# Reviewing a minibinder interface on an MmcQ/YjbR family protein

The target is an MmcQ/YjbR family DNA-binding protein from Actinomycetes, possibly a single domain of it.

Target sequence: MTTLVDFTLENRCVSYRREYQFPAVIDPTSRRILLKMGARYGAITMPAELGEQVQQRLRLAGIAGPVVAHPRARRWTFLTGPTRPDSLSAAESAELFRLYATVASAGSHIVLPSPDDERTGYRSWVQAPESGTDRPPQSAVIDATRAVGTHPIRRS

Starting minibinder, 91 residues: MSEKIKKFAKNFQKKAEEFGKKINSDELKKEVKELVKELKKDSSDYEKTLLKLFDVIYAHPKDKELSQEAVNAYSLMVNAIMEALDSLPPE

The two are predicted to dock like this:
Amino acid sequence: MTTLVDFTLENRCVSYRREYQFPAVIDPTSRRILLKMGARYGAITMPAELGEQVQQRLRLAGIAGPVVAHPRARRWTFLTGPTRPDSLSAAESAELFRLYATVASAGSHIVLPSPDDERTGYRSWVQAPESGTDRPPQSAVIDATRAVGTHPIRRS
Amino acid sequence: MSEKIKKFAKNFQKKAEEFGKKINSDELKKEVKELVKELKKDSSDYEKTLLKLFDVIYAHPKDKELSQEAVNAYSLMVNAIMEALDSLPPE
Repeated sequence: MTTLVDFTLENRCVSYRREYQFPAVIDPTSRRILLKMGARYGAITMPAELGEQVQQRLRLAGIAGPVVAHPRARRWTFLTGPTRPDSLSAAESAELFRLYATVASAGSHIVLPSPDDERTGYRSWVQAPESGTDRPPQSAVIDATRAVGTHPIRRS
Repeated sequence: MSEKIKKFAKNFQKKAEEFGKKINSDELKKEVKELVKELKKDSSDYEKTLLKLFDVIYAHPKDKELSQEAVNAYSLMVNAIMEALDSLPPE
């Protein structure tokens, strides 16, 4: 078991770097833990209800990965494999927008949950990262999102 | 919190203006401008207004392929709304 106590912002950032090899940094102005999107990581943000169905589909396929909840935004952010310029067509992006899903641009950041975030409810893990486990390919998360959106499963 | 909210509102307005320059929908530009104006009122329910901006932004690009510039603009605006929600005091 890891001996690091991560209840401070700084210790949490170190834990992300050590346990999961995330090149996480602290933004000194906002005091948020940032992960840059691009060559190693991508992210897809969607409404929480759609995200629940997408994550279930990914779990059934054995490739589910980390998901951050943003309760105030009513959205989930899926951490995926690399975001690459021009790897996602404009048509695919437009289709995802019609489903209320947004792929993070290369060079942008996502915010990882800090201890304060969890206490205040700004951000929390729906599914935490696991040491030694890769993120699902971005294409797989996109495909799952499109499949759910094309054949929606309403459970009202 | 008043000074933090004023700073957030100014910064958010700038991001919304940049978004408006990159989209081709006069209807969307107008709706975003109205909601940003609402955010500046002392009586505004900031959280409700920000959540409504998500609905407005996603409502407009439904029928056509979007340029990569437009896709990036929508992505940045979504991030700006999420960041703004995180700038409000905890509940």

The site spans helices, strands and loops. It includes an arginine-rich region, where the target's Arg32, Arg72, Arg74, Arg75 and Arg123 accompany His70 and Ala73, and an aromatic patch around Phe97 and Tyr100. The binder meets it with helices 3 and 4 and adjoining loops.

Nothing here is measured in a lab: the structures are predictions, and each effect is judged from the computed interface. Every candidate makes one swap in the incumbent, the best design so far.

## Helix 3 and the binder's loops

F54E, in helix 3, leaves predicted affinity essentially unchanged. The binder's Phe54 rests against the target's Ala73 and Arg75, whereas glutamate forms a salt bridge with Arg75. Charge pairing plausibly makes up for the lost packing, but the starting design remains the incumbent.

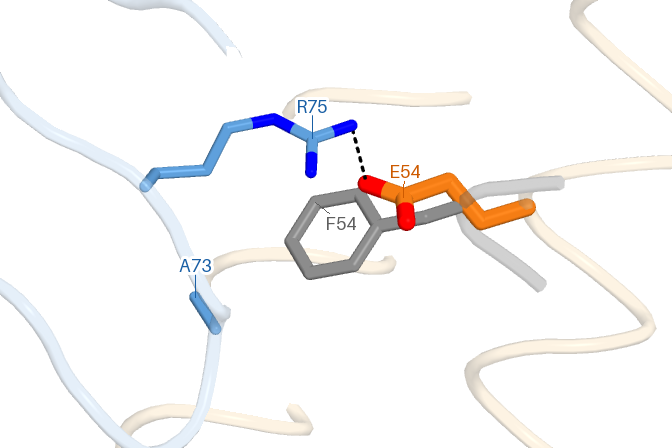
F54E beside the target's Ala73 and Arg75, with the old side chain gray, the new one orange and target residues blue. These views use one predicted model apiece and draw its polar contacts as dashes; the text goes by what most predictions agree on, which may be fewer bonds.

F54W, at the same position, underperforms in silico. Tryptophan keeps the contacts with Ala73 and Arg75, but the binder's Met82 loses touch with the target's Thr45. The larger ring may disturb neighboring packing without adding anything of its own.

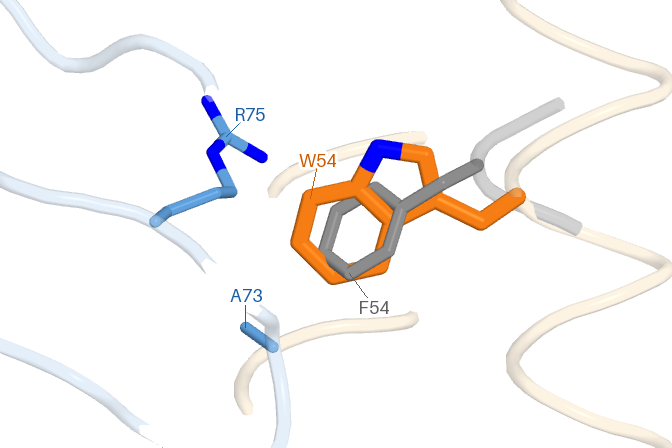
F54W with the target's Ala73 and Arg75.

E65Y, in the loop between helices 3 and 4, is neutral in the calculation and is not kept. Glutamate lies against the target's Ala91, while tyrosine finds no lasting partner. The binder's Asp63 gains a backbone hydrogen bond to the target's Arg98, so the Ala91 contact seems either minor or replaceable.

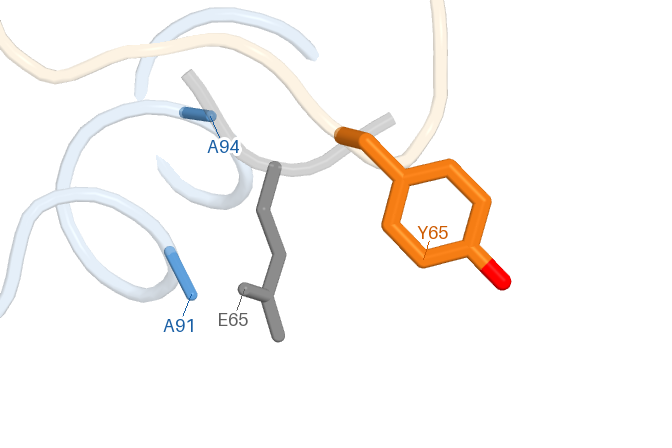
E65Y near the target's Ala91 and Ala94.

With E47R, in helix 3, the modelled interface holds level, and the incumbent stands. Glutamate only grazes the target's Arg72. Arginine packs against that residue and hydrogen-bonds to its backbone, but also brings positive charge close to the target's Arg74. Repulsion may cancel the gain.

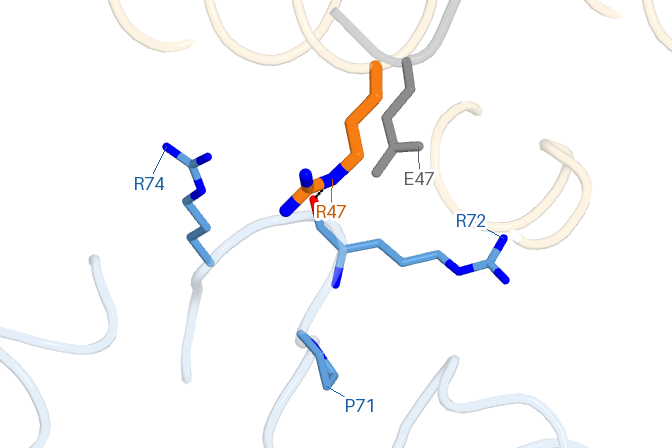
E47R alongside the target's Pro71, Arg72 and Arg74.

E91D, at the binder's C-terminus, makes no appreciable difference to predicted binding and is set aside. Aspartate turns a marginal contact with the target's Arg72 into a salt bridge. An ion pair on a chain end, where mobility is common, may be worth little.

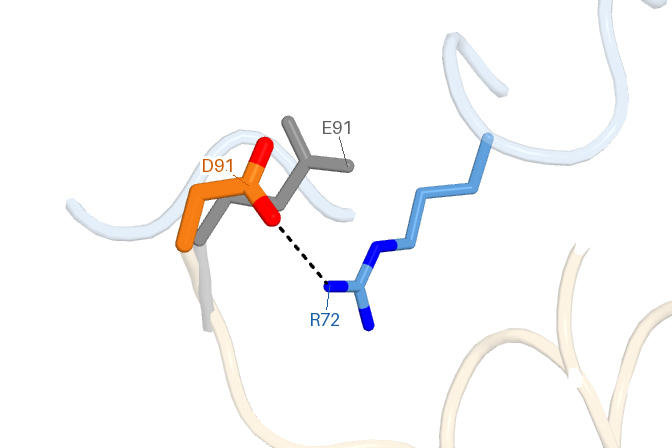
E91D and the target's Arg72.

## The aromatic patch

Y74W, in helix 4, performs on a par with the incumbent in silico and is not adopted. Tyrosine contacts the target's Phe97, and tryptophan extends that to Tyr100 and Thr102. The binder's Glu83 also pairs with the target's Arg32. However, the binder's Leu66 and Val71 leave the target's Ala94 and Ser93, respectively, suggesting an even trade.

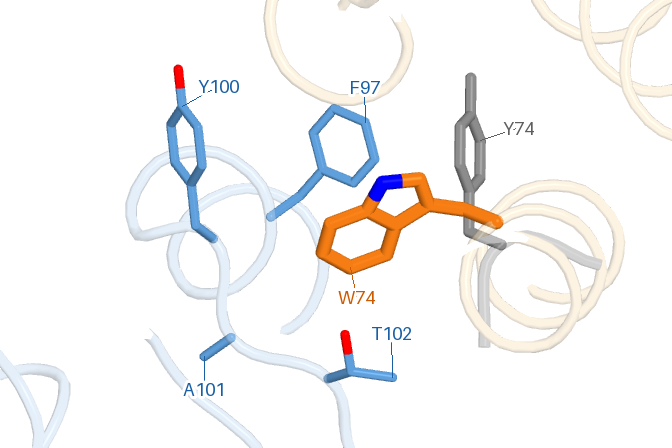
Y74W with the target's Phe97, Tyr100 and Thr102.

Y58F, in helix 3, is predicted to strengthen binding and becomes the incumbent. Tyrosine sits against the target's Phe97 and Tyr100. Phenylalanine keeps both and adds Thr102, although the binder's Val71 loses the target's Ser93. The tyrosine hydroxyl has no evident hydrogen-bond partner on the target, so removing it may let the ring settle closer without the cost of burying a polar group.

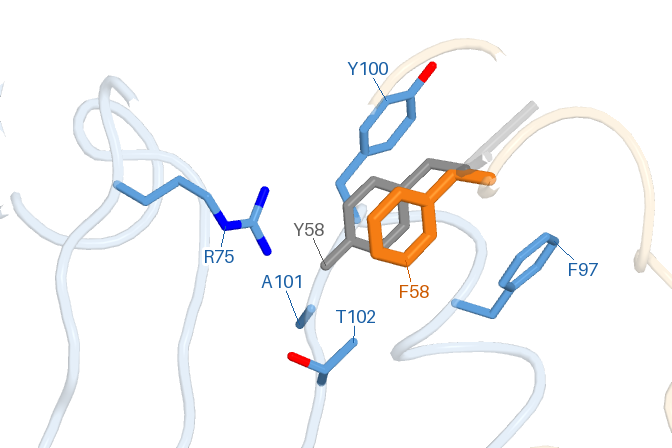
Y58F among the target's Phe97, Tyr100 and Thr102.

## Contacts along helices 3 and 4

With D86W, near the end of helix 4, predicted affinity decreases sharply from the Y58F incumbent. Aspartate hydrogen-bonds to the target's His70, makes a backbone hydrogen bond to Tyr122 and forms a salt bridge with Arg123. Tryptophan retains the hydrogen bonds and packs against His70 and Val111, but cannot supply the salt bridge. The binder's Phe54, Met82 and Leu85 also lose packing contacts. Both missing charge and added bulk may contribute.

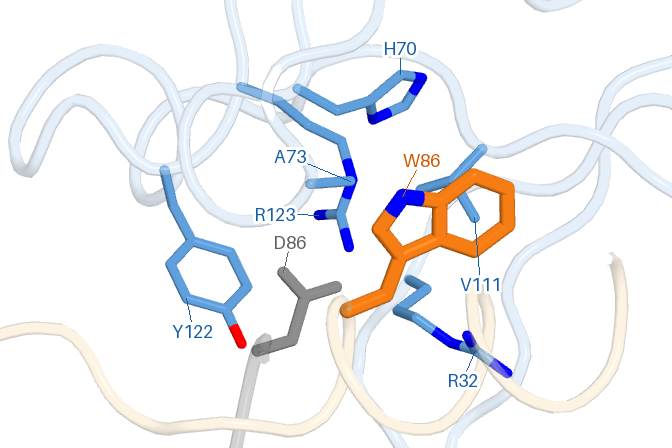
D86W with the target's His70, Val111, Tyr122 and Arg123.

I57K, in helix 3, is disfavored by the calculation. Isoleucine merely brushes the target's Phe97, while lysine lies against Tyr100. Other contacts appear, but the binder's Phe58 loses Tyr100 and Thr102, and its Leu85 stops packing on the target's Arg72. The long, charged side chain may shift the binder out of a better fit.

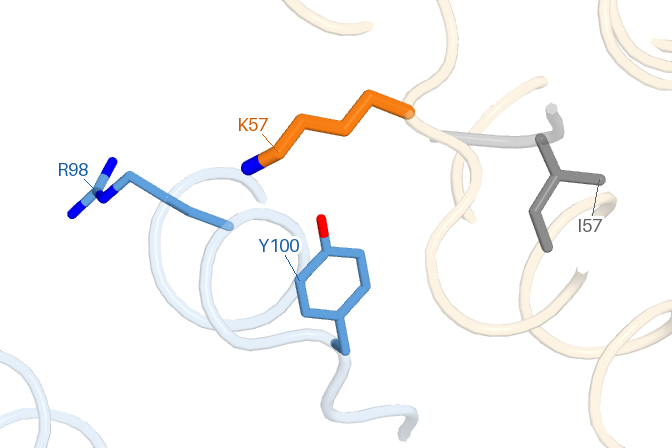
I57K near the target's Arg98 and Tyr100, with the old binder superimposed on the new pose.

With L85Q, in helix 4, the modelled interface deteriorates severely. Leucine packs against the target's Arg72 and Ala73 and makes a backbone hydrogen bond to Arg72. The glutamine variant cannot be placed reliably on the target, so its contacts are unknown. A polar amide is probably a poor substitute against alanine's methyl group and arginine's hydrocarbon stem.

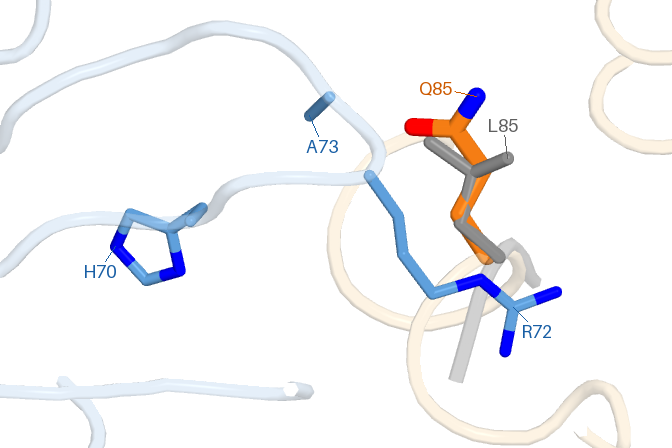
L85Q with the target's His70, Arg72 and Ala73.

D86E, in helix 4, outperforms the incumbent in silico and replaces it, with Y58F retained. Glutamate preserves the hydrogen bond to the target's His70 and the salt bridge with Arg123, and now packs against both. The backbone hydrogen bond from this position to Tyr122 drops out. The extra methylene appears to add close contact while keeping the charge well placed.

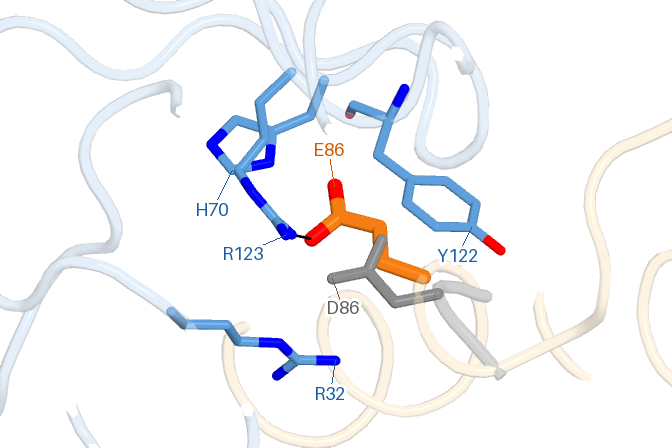
D86E among the target's Arg32, His70, Tyr122 and Arg123.

I57L, in helix 3, leaves predicted affinity where the new incumbent has it and is not carried forward. Leucine, like isoleucine, only skims the target's Phe97. Exchanging similar nonpolar side chains seems harmless at this peripheral position.

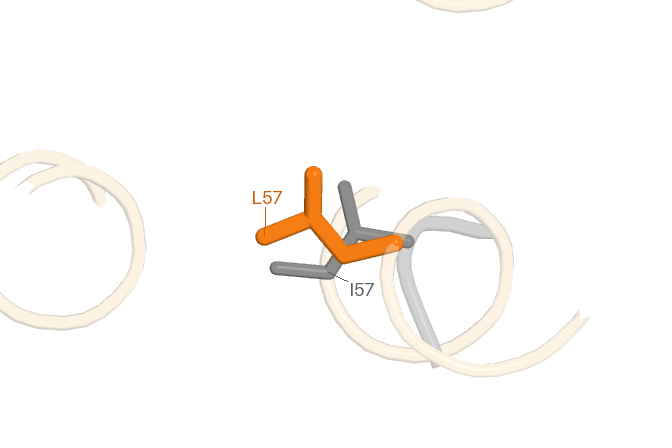
I57L, with no target residue near enough to be drawn.

V78I, in helix 4, is predicted to weaken binding. Valine lightly touches the target's Thr45 and Thr102, and isoleucine packs more fully against Thr102. Despite some gains elsewhere, the binder's Leu51 loses the target's Ala73 and Arg74, and its Leu66 loses Phe97. The added carbon may act as a wedge that loosens other parts of the interface.

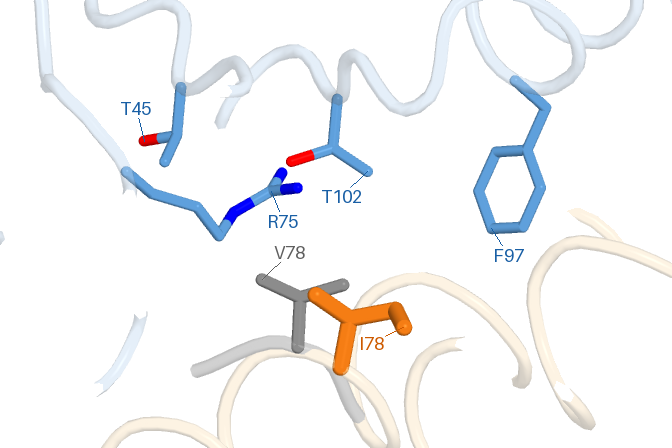
V78I with the target's Thr45, Phe97 and Thr102.

F58L, in helix 3, is strongly disfavored by the calculation. Leucine still meets the target's Phe97 and Tyr100 but, unlike phenylalanine, misses Thr102. The binder's Leu51 loses its packing, and its Ser75 loses a hydrogen bond to the backbone of the target's Val103. Taken with Y58F, this suggests the patch needs the reach and flat face of a ring as well as nonpolar character.

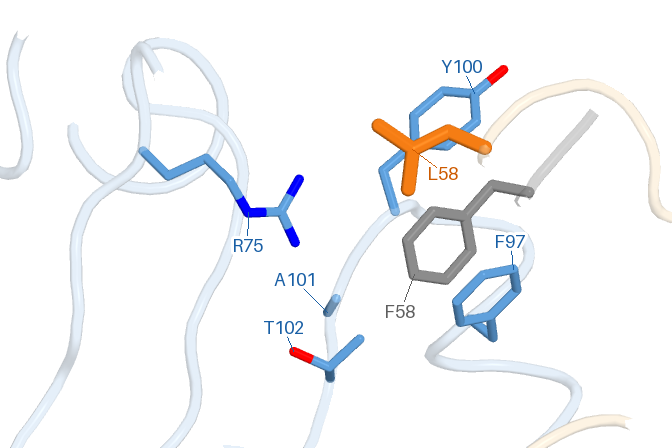
F58L against the target's Phe97, Tyr100 and Thr102.

E86L, in helix 4, underperforms by a wide margin in silico. Leucine packs against the target's His70 and restores the backbone hydrogen bond to Tyr122, but gives up glutamate's hydrogen bond to His70 and salt bridge with Arg123. The binder's Leu51 and Phe54 also come away from the target's Ala73. Since leucine and tryptophan both fare badly here, missing negative charge is the likeliest shared cause.

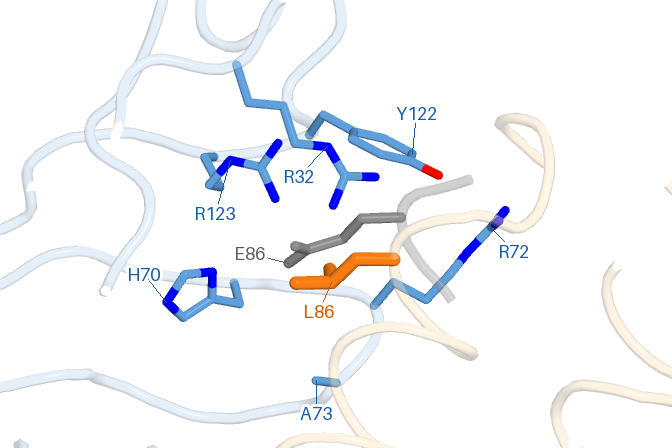
E86L with the target's His70, Tyr122 and Arg123.

With L51V, in helix 3, predicted affinity decreases steeply. Leucine reaches the target's Ala73 and Arg74, whereas the shorter valine holds no steady contact. The binder's Met82 shifts from the target's Ala73 to Arg75, and its Phe58 loses Phe97. Leucine's length seems to help seat the whole helix.

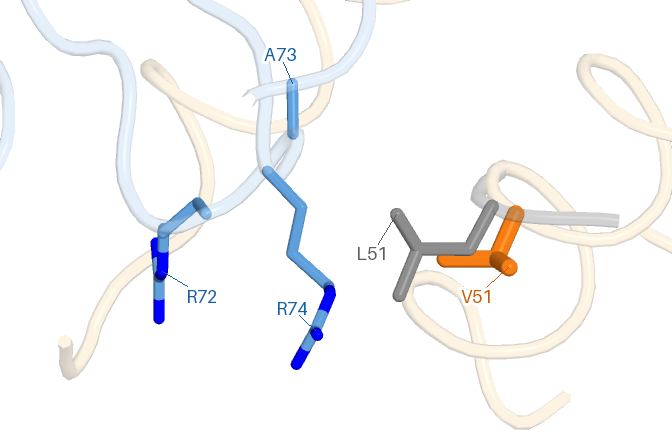
L51V beside the target's Arg72, Ala73 and Arg74.

## The whole interface

The best design carries Y58F and D86E. It far outperforms the starting design in silico, and its interface is predicted with confidence.

Final sequence: MSEKIKKFAKNFQKKAEEFGKKINSDELKKEVKELVKELKKDSSDYEKTLLKLFDVIFAHPKDKELSQEAVNAYSLMVNAIMEALESLPPE

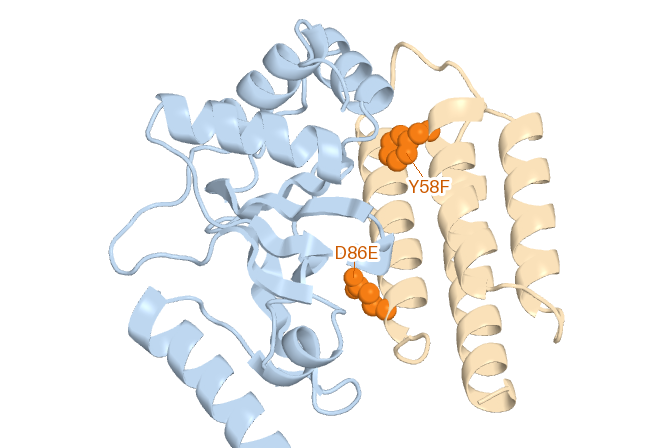
The final complex, with the target pale blue, the binder pale orange and the side chains changed by Y58F and D86E as orange spheres.

The predictions favor nonpolar packing around the target's Ala73, with leucine at binder positions 51 and 85. They favor phenylalanine at binder position 58, facing the target's Phe97, Tyr100 and Thr102, over either tyrosine or leucine. At position 86 they favor an acid that engages the target's His70 and Arg123, with glutamate ahead of aspartate.

The binder's Met82, its Ser75 and the backbone of its Leu88 and Pro89 also contact the target in the final model, though no swap tests them. Positions 47, 65, 74 and 91 tolerate the swaps tried, as does 54 with glutamate and 57 with leucine.

The calculations argue against shortening the side chain at binder position 51, removing the ring at 58, making 85 polar or making 86 uncharged. Extra bulk at 54 or 78 and lysine at 57 are also disfavored. A new contact is no guarantee of a predicted gain, especially when established packing loosens elsewhere.